The target is a DUF4286 domain-containing protein from Porphyromonas.

Target sequence: MDKYIYNITFHVSKAVSKEVLEYIKTSLIPIWNGYSHWDTPRLMRVHTPQEDVEAFALQYEVKSIDRLSEFNEHTDKALLLLLDAYPQKVMPFSVLMQEEVWDA

Starting minibinder: SYRLRVRAREGGVTPEEIRDVLEENGFEVRLLDEDSERNVFVYRVTAPSMEAIKEVFLEHRAEFQIVRVELGPAR

Computed backbone of the complex, before any changes:
């Protein structure tokens, strides 16, 4: 079975980073956990050289990409709520990755 | 070069405005696709690194009003 990892990194102005992180934990993640094709959330702080921004990476294991456009619509609705709450303070970057297998 | 999939807020930045800013930063940019109904724009961008592209979006984050930027290698 192919394994995909969806990574979204939130770049957040330091002035609101505590509030945005709490919103991600208490509002965004519960919404996204409701999707049956996503699993195993991991939330990480990303160390960045930029002084006015903090970065948080959220990763999900994705079981299938067959419905990617429907998935994007669902996840983007939740992002719009975050962006409405913190206008001009958040820039999300995403990448879809596929696990490569190697011999140990 | 990189494939860039940008979703913008309704009534926000146009695909030409994004291209113009990226070109002002010295990147070669080609618009590959546009879904005006969803405000999704797809580009091929030639830049020194993925981080260089991210820095432009971070610098212009208040102006662009982007929902999400998806980055990946070009094909």
């Amino acid at each position: 079975m192919d394994k995909y990892i969806y990574n979204i990194t939130f770049h957040v102005s330091k002035a609101v980073s505590k509030e945005v992180l709490e919103y991600i934990k208490t509002s965004l993640i519960p919404i996204w956990n409701g999707y049956s094709h996503w699993d195993t959330p991991r939330l990480m702080r990303v160390h960045t050289p930029q002084e006015d921004v903090e970065a948080f990476a959220l990763q999900y294991e994705v079981k299938s990409i067959d419905r990617l456009s429907e998935f994007n619509e669902h996840t983007d609705k939740a992002l719009l709520l975050l962006l409405d709450a913190y206008p001009q303070k958040v820039m999300p970057f995403s990448v879809l990755m596929q696990e490569e297998v190697w011999d140990a | 070069s990189y494939r860039l999939r940008v979703r913008a807020r309704e009534g926000g930045v146009t695909p030409e405005e994004i291209r113009d800013v990226l070109e002002e930063n010295g990147f070669e940019v080609r618009l590959l696709d546009e879904d005006s109904e969803r405000n999704v724009f797809v580009y091929r961008v030639t830049a020194p690194s993925m981080e260089a592209i991210k820095e432009v979006f971070l610098e212009h984050r208040a102006e662009f009003q982007i929902v999400r930027v998806e980055l990946g290698p070009a094909r």

All structures and binding outcomes here are computed predictions, not measurements.

## Step 1: Arg7Lys/Ile66Phe

Q: Binder Arg7 forms salt bridges with target Glu73 and Asp76, while binder Ile66, in a loop, rests against target Met91. What does Arg7Lys/Ile66Phe do?

A: The design ranks lower. Phe66 spreads across target Met91, Pro92 and Phe93, but Lys7 loses both bridges. Keeping the charge may be insufficient without arginine's reach.

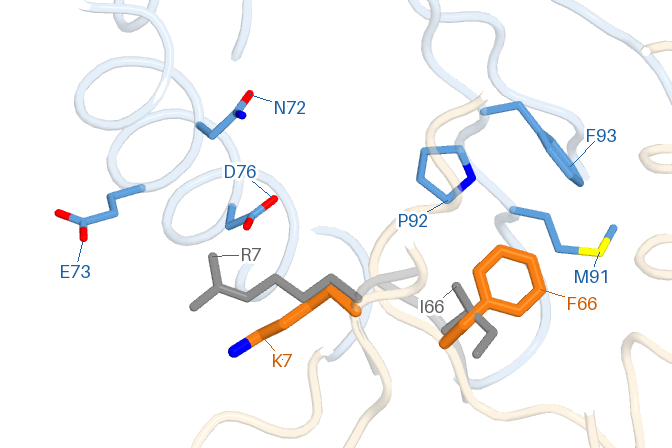
Arg7Lys/Ile66Phe near target Glu73, Asp76, Met91 and Phe93, with old side chains gray, new ones orange and target residues blue. These views use one predicted model apiece and draw its polar contacts as dashes; the description keeps to bonds found in a majority of the models.

## Step 2: Val67His

Q: Val67, on the binder's fourth strand, nestles against Asp76, Leu79, Leu80 and Leu83 of a target helix. How does Val67His fare?

A: It ranks far lower, and the binder cannot be placed reliably. A larger, polar ring probably suits this leucine-rich patch poorly.

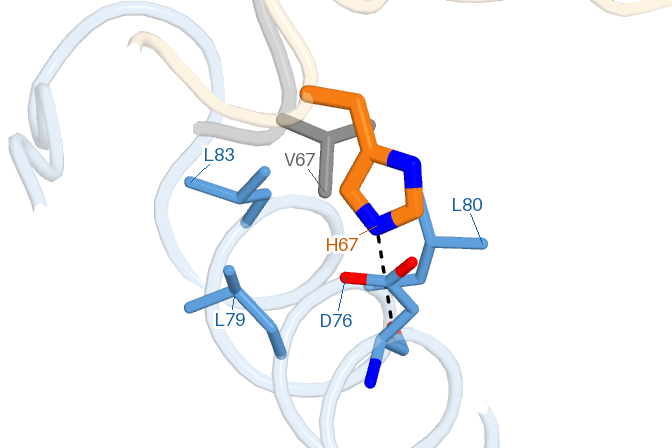
Val67His beside target Asp76, Leu79, Leu80 and Leu83.

## Step 3: Glu55Ala/Leu71Ile

Q: Binder Glu55 has no lasting target contact, and binder Leu71 shares a backbone hydrogen bond with target Ser94. What follows from Glu55Ala/Leu71Ile?

A: The modelled interface improves, and both substitutions carry forward. Ile71 keeps the bond and now meets target Phe93, while binder Val69 gains target Met91. Extra hydrophobic packing may explain the gain, though neither substitution is tested alone.

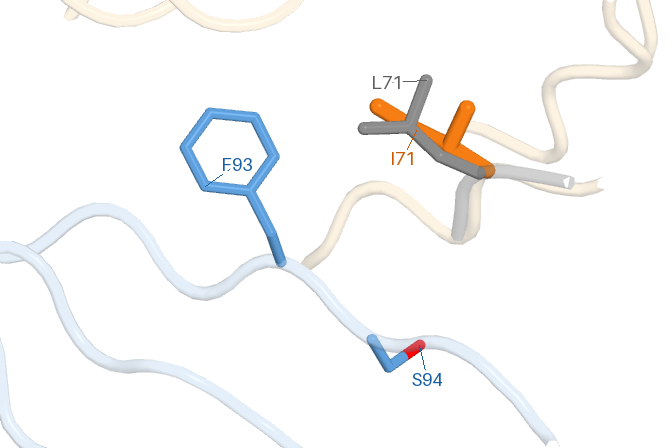
Leu71Ile beside target Phe93 and Ser94.

## Step 4: Arg7Gln/Arg61Met

Q: Arg61, on the binder's second helix, hydrogen-bonds to target Ser13 and pairs with target Asp52. Binder Arg7 bridges to target Glu73 and Asp76. What happens with Arg7Gln/Arg61Met?

A: The modelled interface deteriorates relative to the best design so far. Gln7 only grazes target Asp76, and Met61 lies along target Lys89, Val90 and Met91. That packing apparently cannot replace the salt bridges.

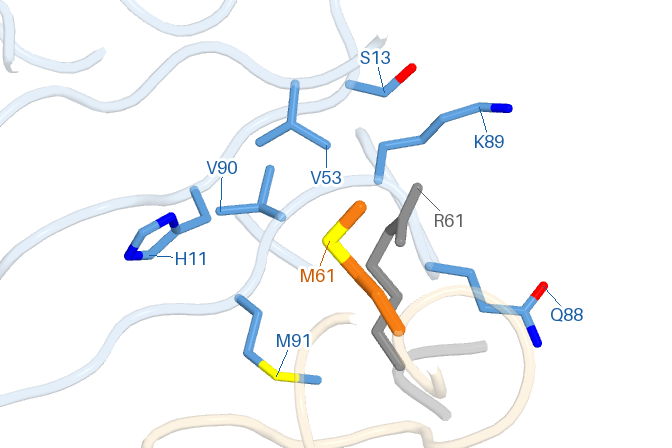
Arg61Met with target Ser13, Lys89, Val90 and Met91.

## Step 5: Arg7Pro/Arg61Tyr/Val69Ile

Q: The same arginines hold the target's acidic residues, while binder Val69 contacts target Met91 and Phe93 and pairs its backbone with target Pro92 and Ser94. Where does Arg7Pro/Arg61Tyr/Val69Ile rank?

A: Far lower. Ile69 preserves valine's contacts and Tyr61 settles along target residues Gln88 to Met91, but the arginines' salt bridges disappear. Proline, lacking a backbone NH, may also disturb the binder's first strand.

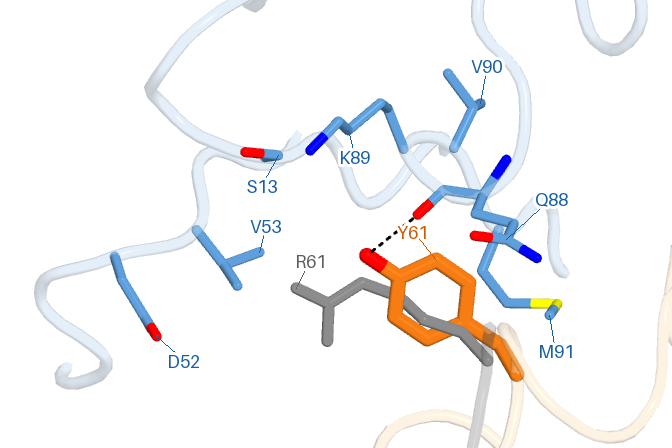
Arg61Tyr with target Ser13, Asp52 and Gln88 to Met91.

## Step 6: Gln65Tyr/Val69Met

Q: Binder loop residue Gln65 has no consistent partner, whereas binder Val69 touches target Met91 and Phe93. What comes of Gln65Tyr/Val69Met?

A: The modelled interface deteriorates sharply. Tyr65 reaches target Gln88, and Met69 retains its backbone pairing but loses target Met91. Methionine may fit less neatly than valine, but the contacts hardly explain so large a drop.

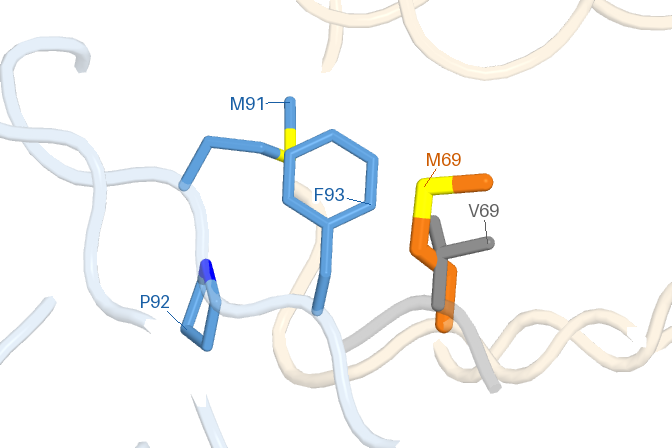
Val69Met beside target Met91, Pro92 and Phe93.

## Step 7: Lys54Phe/Phe57Val/Ile71Leu

Q: Binder Lys54, Phe57 and Ile71 all touch target Phe93. How does Lys54Phe/Phe57Val/Ile71Leu compare?

A: It ranks far lower, with no dependable binding arrangement predicted. Redistributing bulk plausibly spoils the pocket around target Phe93, although the individual effects cannot be separated.

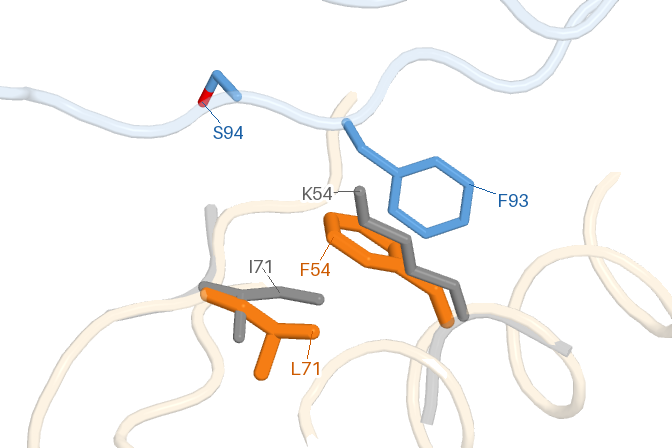
Lys54Phe and Ile71Leu overlaid on the earlier design's pose, near target Phe93 and Ser94.

## Step 8: Leu58Ile

Q: Leu58, on the binder's second helix, contacts target His11, Met91 and Phe93. What does Leu58Ile change?

A: The design ranks higher and becomes the best so far. Ile58 keeps target His11 and Phe93 and adds target Gln50 and Val53, while binder Phe57 picks up target Met91. Branching nearer the backbone seems to fit this surface better, even though binder Ile71 loses its backbone bond here.

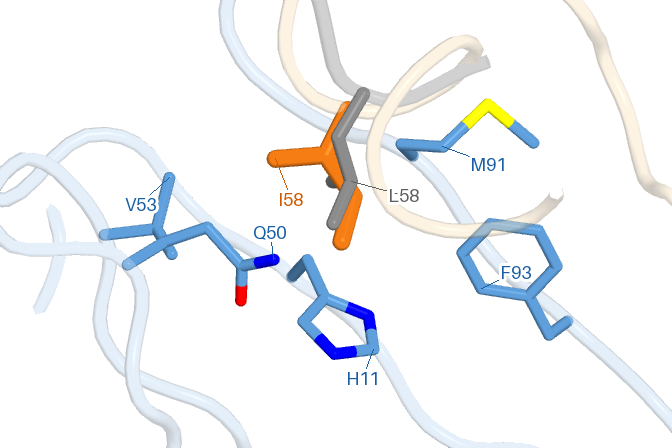
Leu58Ile among target His11, Gln50, Val53, Met91 and Phe93.

## Step 9: Arg9Glu/Ile58Arg/Glu70Ser

Q: Binder Arg9 touches target Leu83 and bridges to target Asp84. Binder Ile58 holds the patch just described, and binder Glu70 skims target Ser94. What about Arg9Glu/Ile58Arg/Glu70Ser?

A: The modelled interface deteriorates greatly. Glu9 puts a negative charge beside target Asp84, and binder Arg61 loses its salt bridge. Arg58 and Ser70 hydrogen-bond to target His11 and Ser94 respectively, but repulsion and reduced packing likely outweigh those bonds.

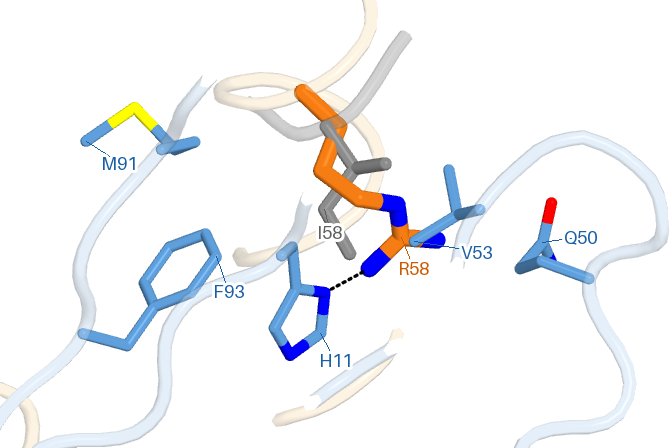
Ile58Arg among target His11, Gln50, Val53, Met91 and Phe93.

## Step 10: Val67Asn/Arg68Gln/Val69Trp

Q: On the binder's fourth strand, Val67 meets target Leu79 and Leu80, Arg68 bonds to target Asp76 and Ser94, and Val69 pairs with the target strand. How does Val67Asn/Arg68Gln/Val69Trp do?

A: It ranks far lower, leaving the binder's position uncertain. Polarity beside the leucines, a missing charge and tryptophan's bulk could each contribute.

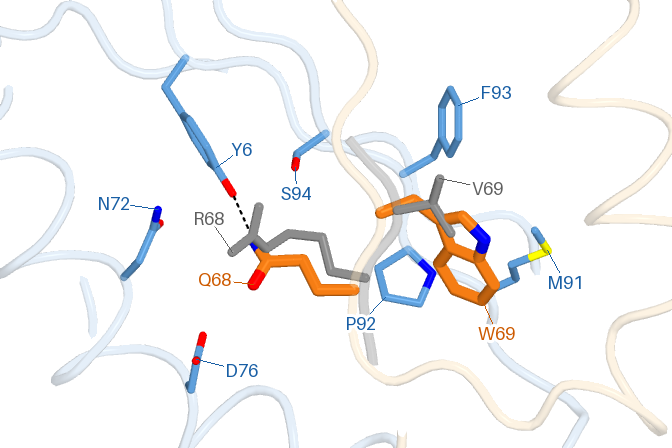
Arg68Gln and Val69Trp near target Asp76 and Met91 to Ser94.

## Step 11: Val42Ile/Phe64Trp/Gln65Asn

Q: Binder Val42 and Phe64 make no sustained target contact, while binder Gln65 now leans on target Gln88. What results from Val42Ile/Phe64Trp/Gln65Asn?

A: The modelled interface improves, and all three are kept. The new side chains scarcely engage the target, so the benefit may be indirect. Binder Arg5 gains target Asn72, binder Arg9 regains target Leu80, and the backbone of binder Ala62 bonds to target Gln88.

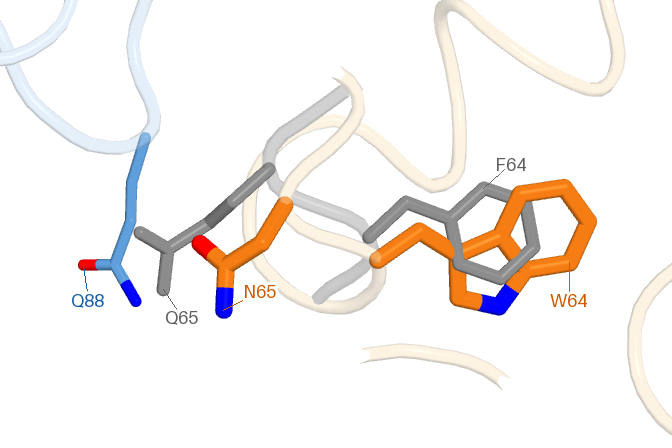
Phe64Trp and Gln65Asn near target Gln88.

## Step 12: Ser36Glu/Ile42Val/Arg75Asn

Q: Binder loop residues Ser36 and Arg75 and strand residue Ile42 have no regular target partners. Where does Ser36Glu/Ile42Val/Arg75Asn land?

A: It ranks about level and is not adopted. The replacements find no partners either. Restoring valine without evident cost suggests that Ile42 is not the main source of the previous gain.

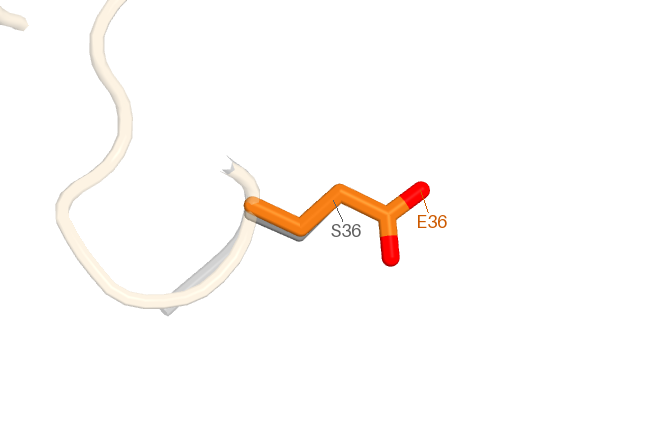
Ser36Glu, with no target residue near enough to draw.

## Step 13: Arg5Tyr/Arg61Tyr

Q: Binder Arg5 rests against target Asn72, and binder Arg61 bonds to target Ser13 and Asp52. What is the effect of Arg5Tyr/Arg61Tyr?

A: The design ranks lower. Tyr5 makes only glancing contact, while Tyr61 lies against target Ser13, Val53, Gln88 and Lys89. Losing the polar bonds at position 61 is again a plausible cost.

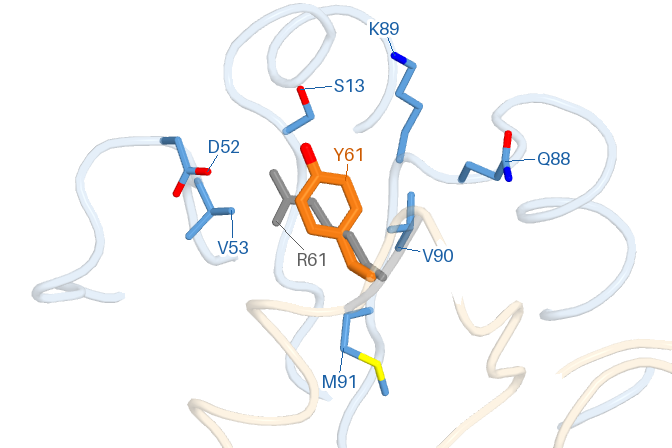
Arg61Tyr with target Ser13, Asp52, Val53, Gln88 and Lys89.

## Step 14: Arg61Thr/Glu70Lys

Q: Binder Arg61 holds target Ser13 and Asp52, while binder Glu70 brushes target Asn72, Ser94 and Leu96. How does Arg61Thr/Glu70Lys fare?

A: The modelled interface deteriorates. Thr61 contacts target Lys89, Val90 and Met91, and Lys70 merely skims target Ser94. Neither seems to compensate for the missing salt bridge.

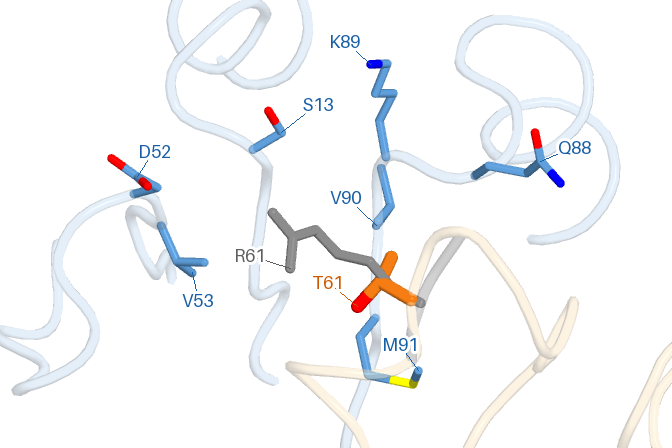
Arg61Thr with target Ser13, Asp52 and Lys89 to Met91.

## Step 15: Arg61Ala/Val69Pro

Q: Binder Arg61 has those same partners, and binder Val69 shares backbone bonds with target Pro92 and Ser94. What does Arg61Ala/Val69Pro bring?

A: The design ranks far lower. Ala61 touches only target Met91. Pro69 keeps the hydrophobic contacts but, with no NH to donate, loses the bond to target Pro92. Broken strand pairing probably compounds the loss of arginine.

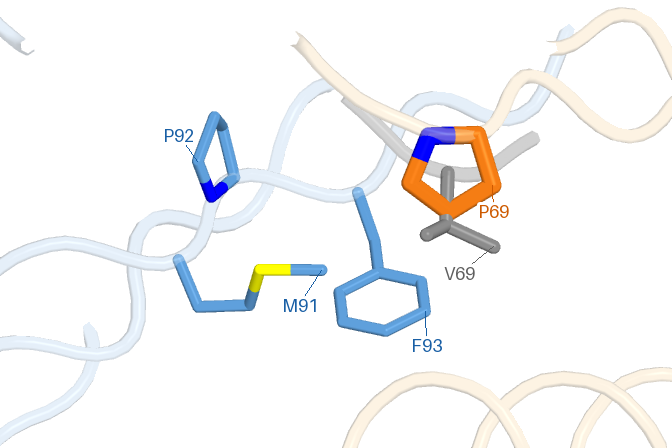
Val69Pro beside target Met91, Pro92 and Phe93.

## Step 16: Ala62Gly/Val67Tyr

Q: Binder Ala62 bonds through its backbone to target Gln88, and binder Val67 touches target Asp76, Leu80 and Leu83. How does Ala62Gly/Val67Tyr compare?

A: It ranks lower. Gly62 keeps its bond, and Tyr67 contacts the leucines and hydrogen-bonds to target Asp76, but binder Arg7 loses its bridge to target Glu73. The ring may crowd that arginine, or glycine may loosen the binder's helix.

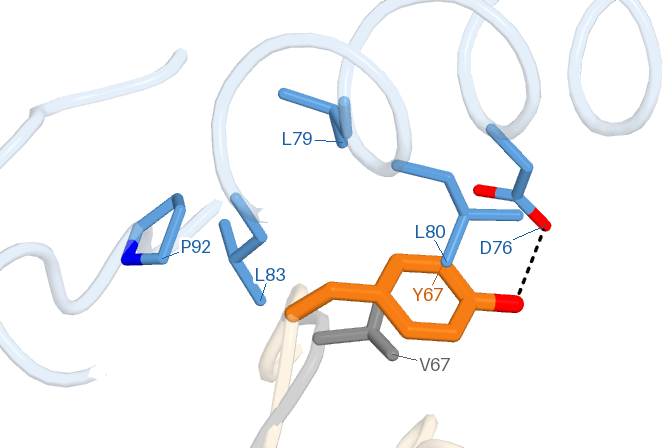
Val67Tyr beside target Asp76, Leu79, Leu80 and Leu83.

## What this target wants

The best design overall comes from step 11 and ranks far higher than the start, with a confidently predicted interface. It carries Val42Ile/Glu55Ala/Leu58Ile/Phe64Trp/Gln65Asn/Leu71Ile.

Final sequence: SYRLRVRAREGGVTPEEIRDVLEENGFEVRLLDEDSERNVFIYRVTAPSMEAIKAVFIEHRAEWNIVRVEIGPAR

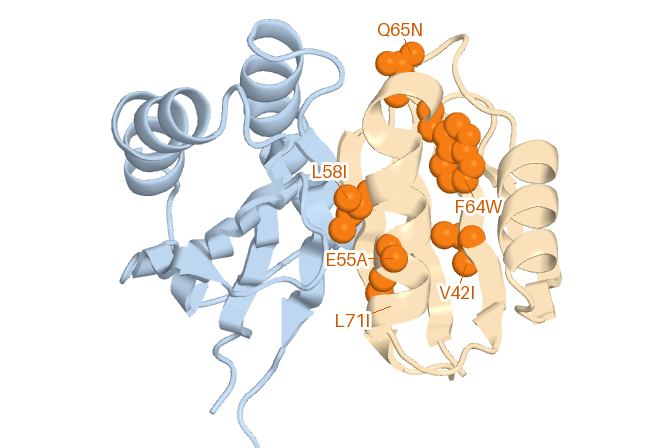
The final complex, with the target pale blue, the binder pale orange and side chains that differ from the start as orange spheres.

The predictions favor a binder strand that pairs, through Val69 and Ile71, with the backbone of target Pro92 and Ser94. Those binder residues join Lys54, Phe57, Ile58 and Ile66 in a largely hydrophobic cover over target Met91 and Phe93. Compact, branched side chains do best at binder positions 58, 69 and 71, and at 67, which faces the target's helical leucines.

Around that core, the predictions favor arginines facing acids: binder Arg7, Arg38 and Arg68 at the target's Glu73 and Asp76 patch, binder Arg9 at target Asp84, and binder Arg61 at target Asp52.

Although most evidence comes from combined substitutions, the predictions argue against trading these salt bridges for packing, placing an acid near target Asp84, putting rings or polar groups at binder position 67, or interrupting the paired strand with proline.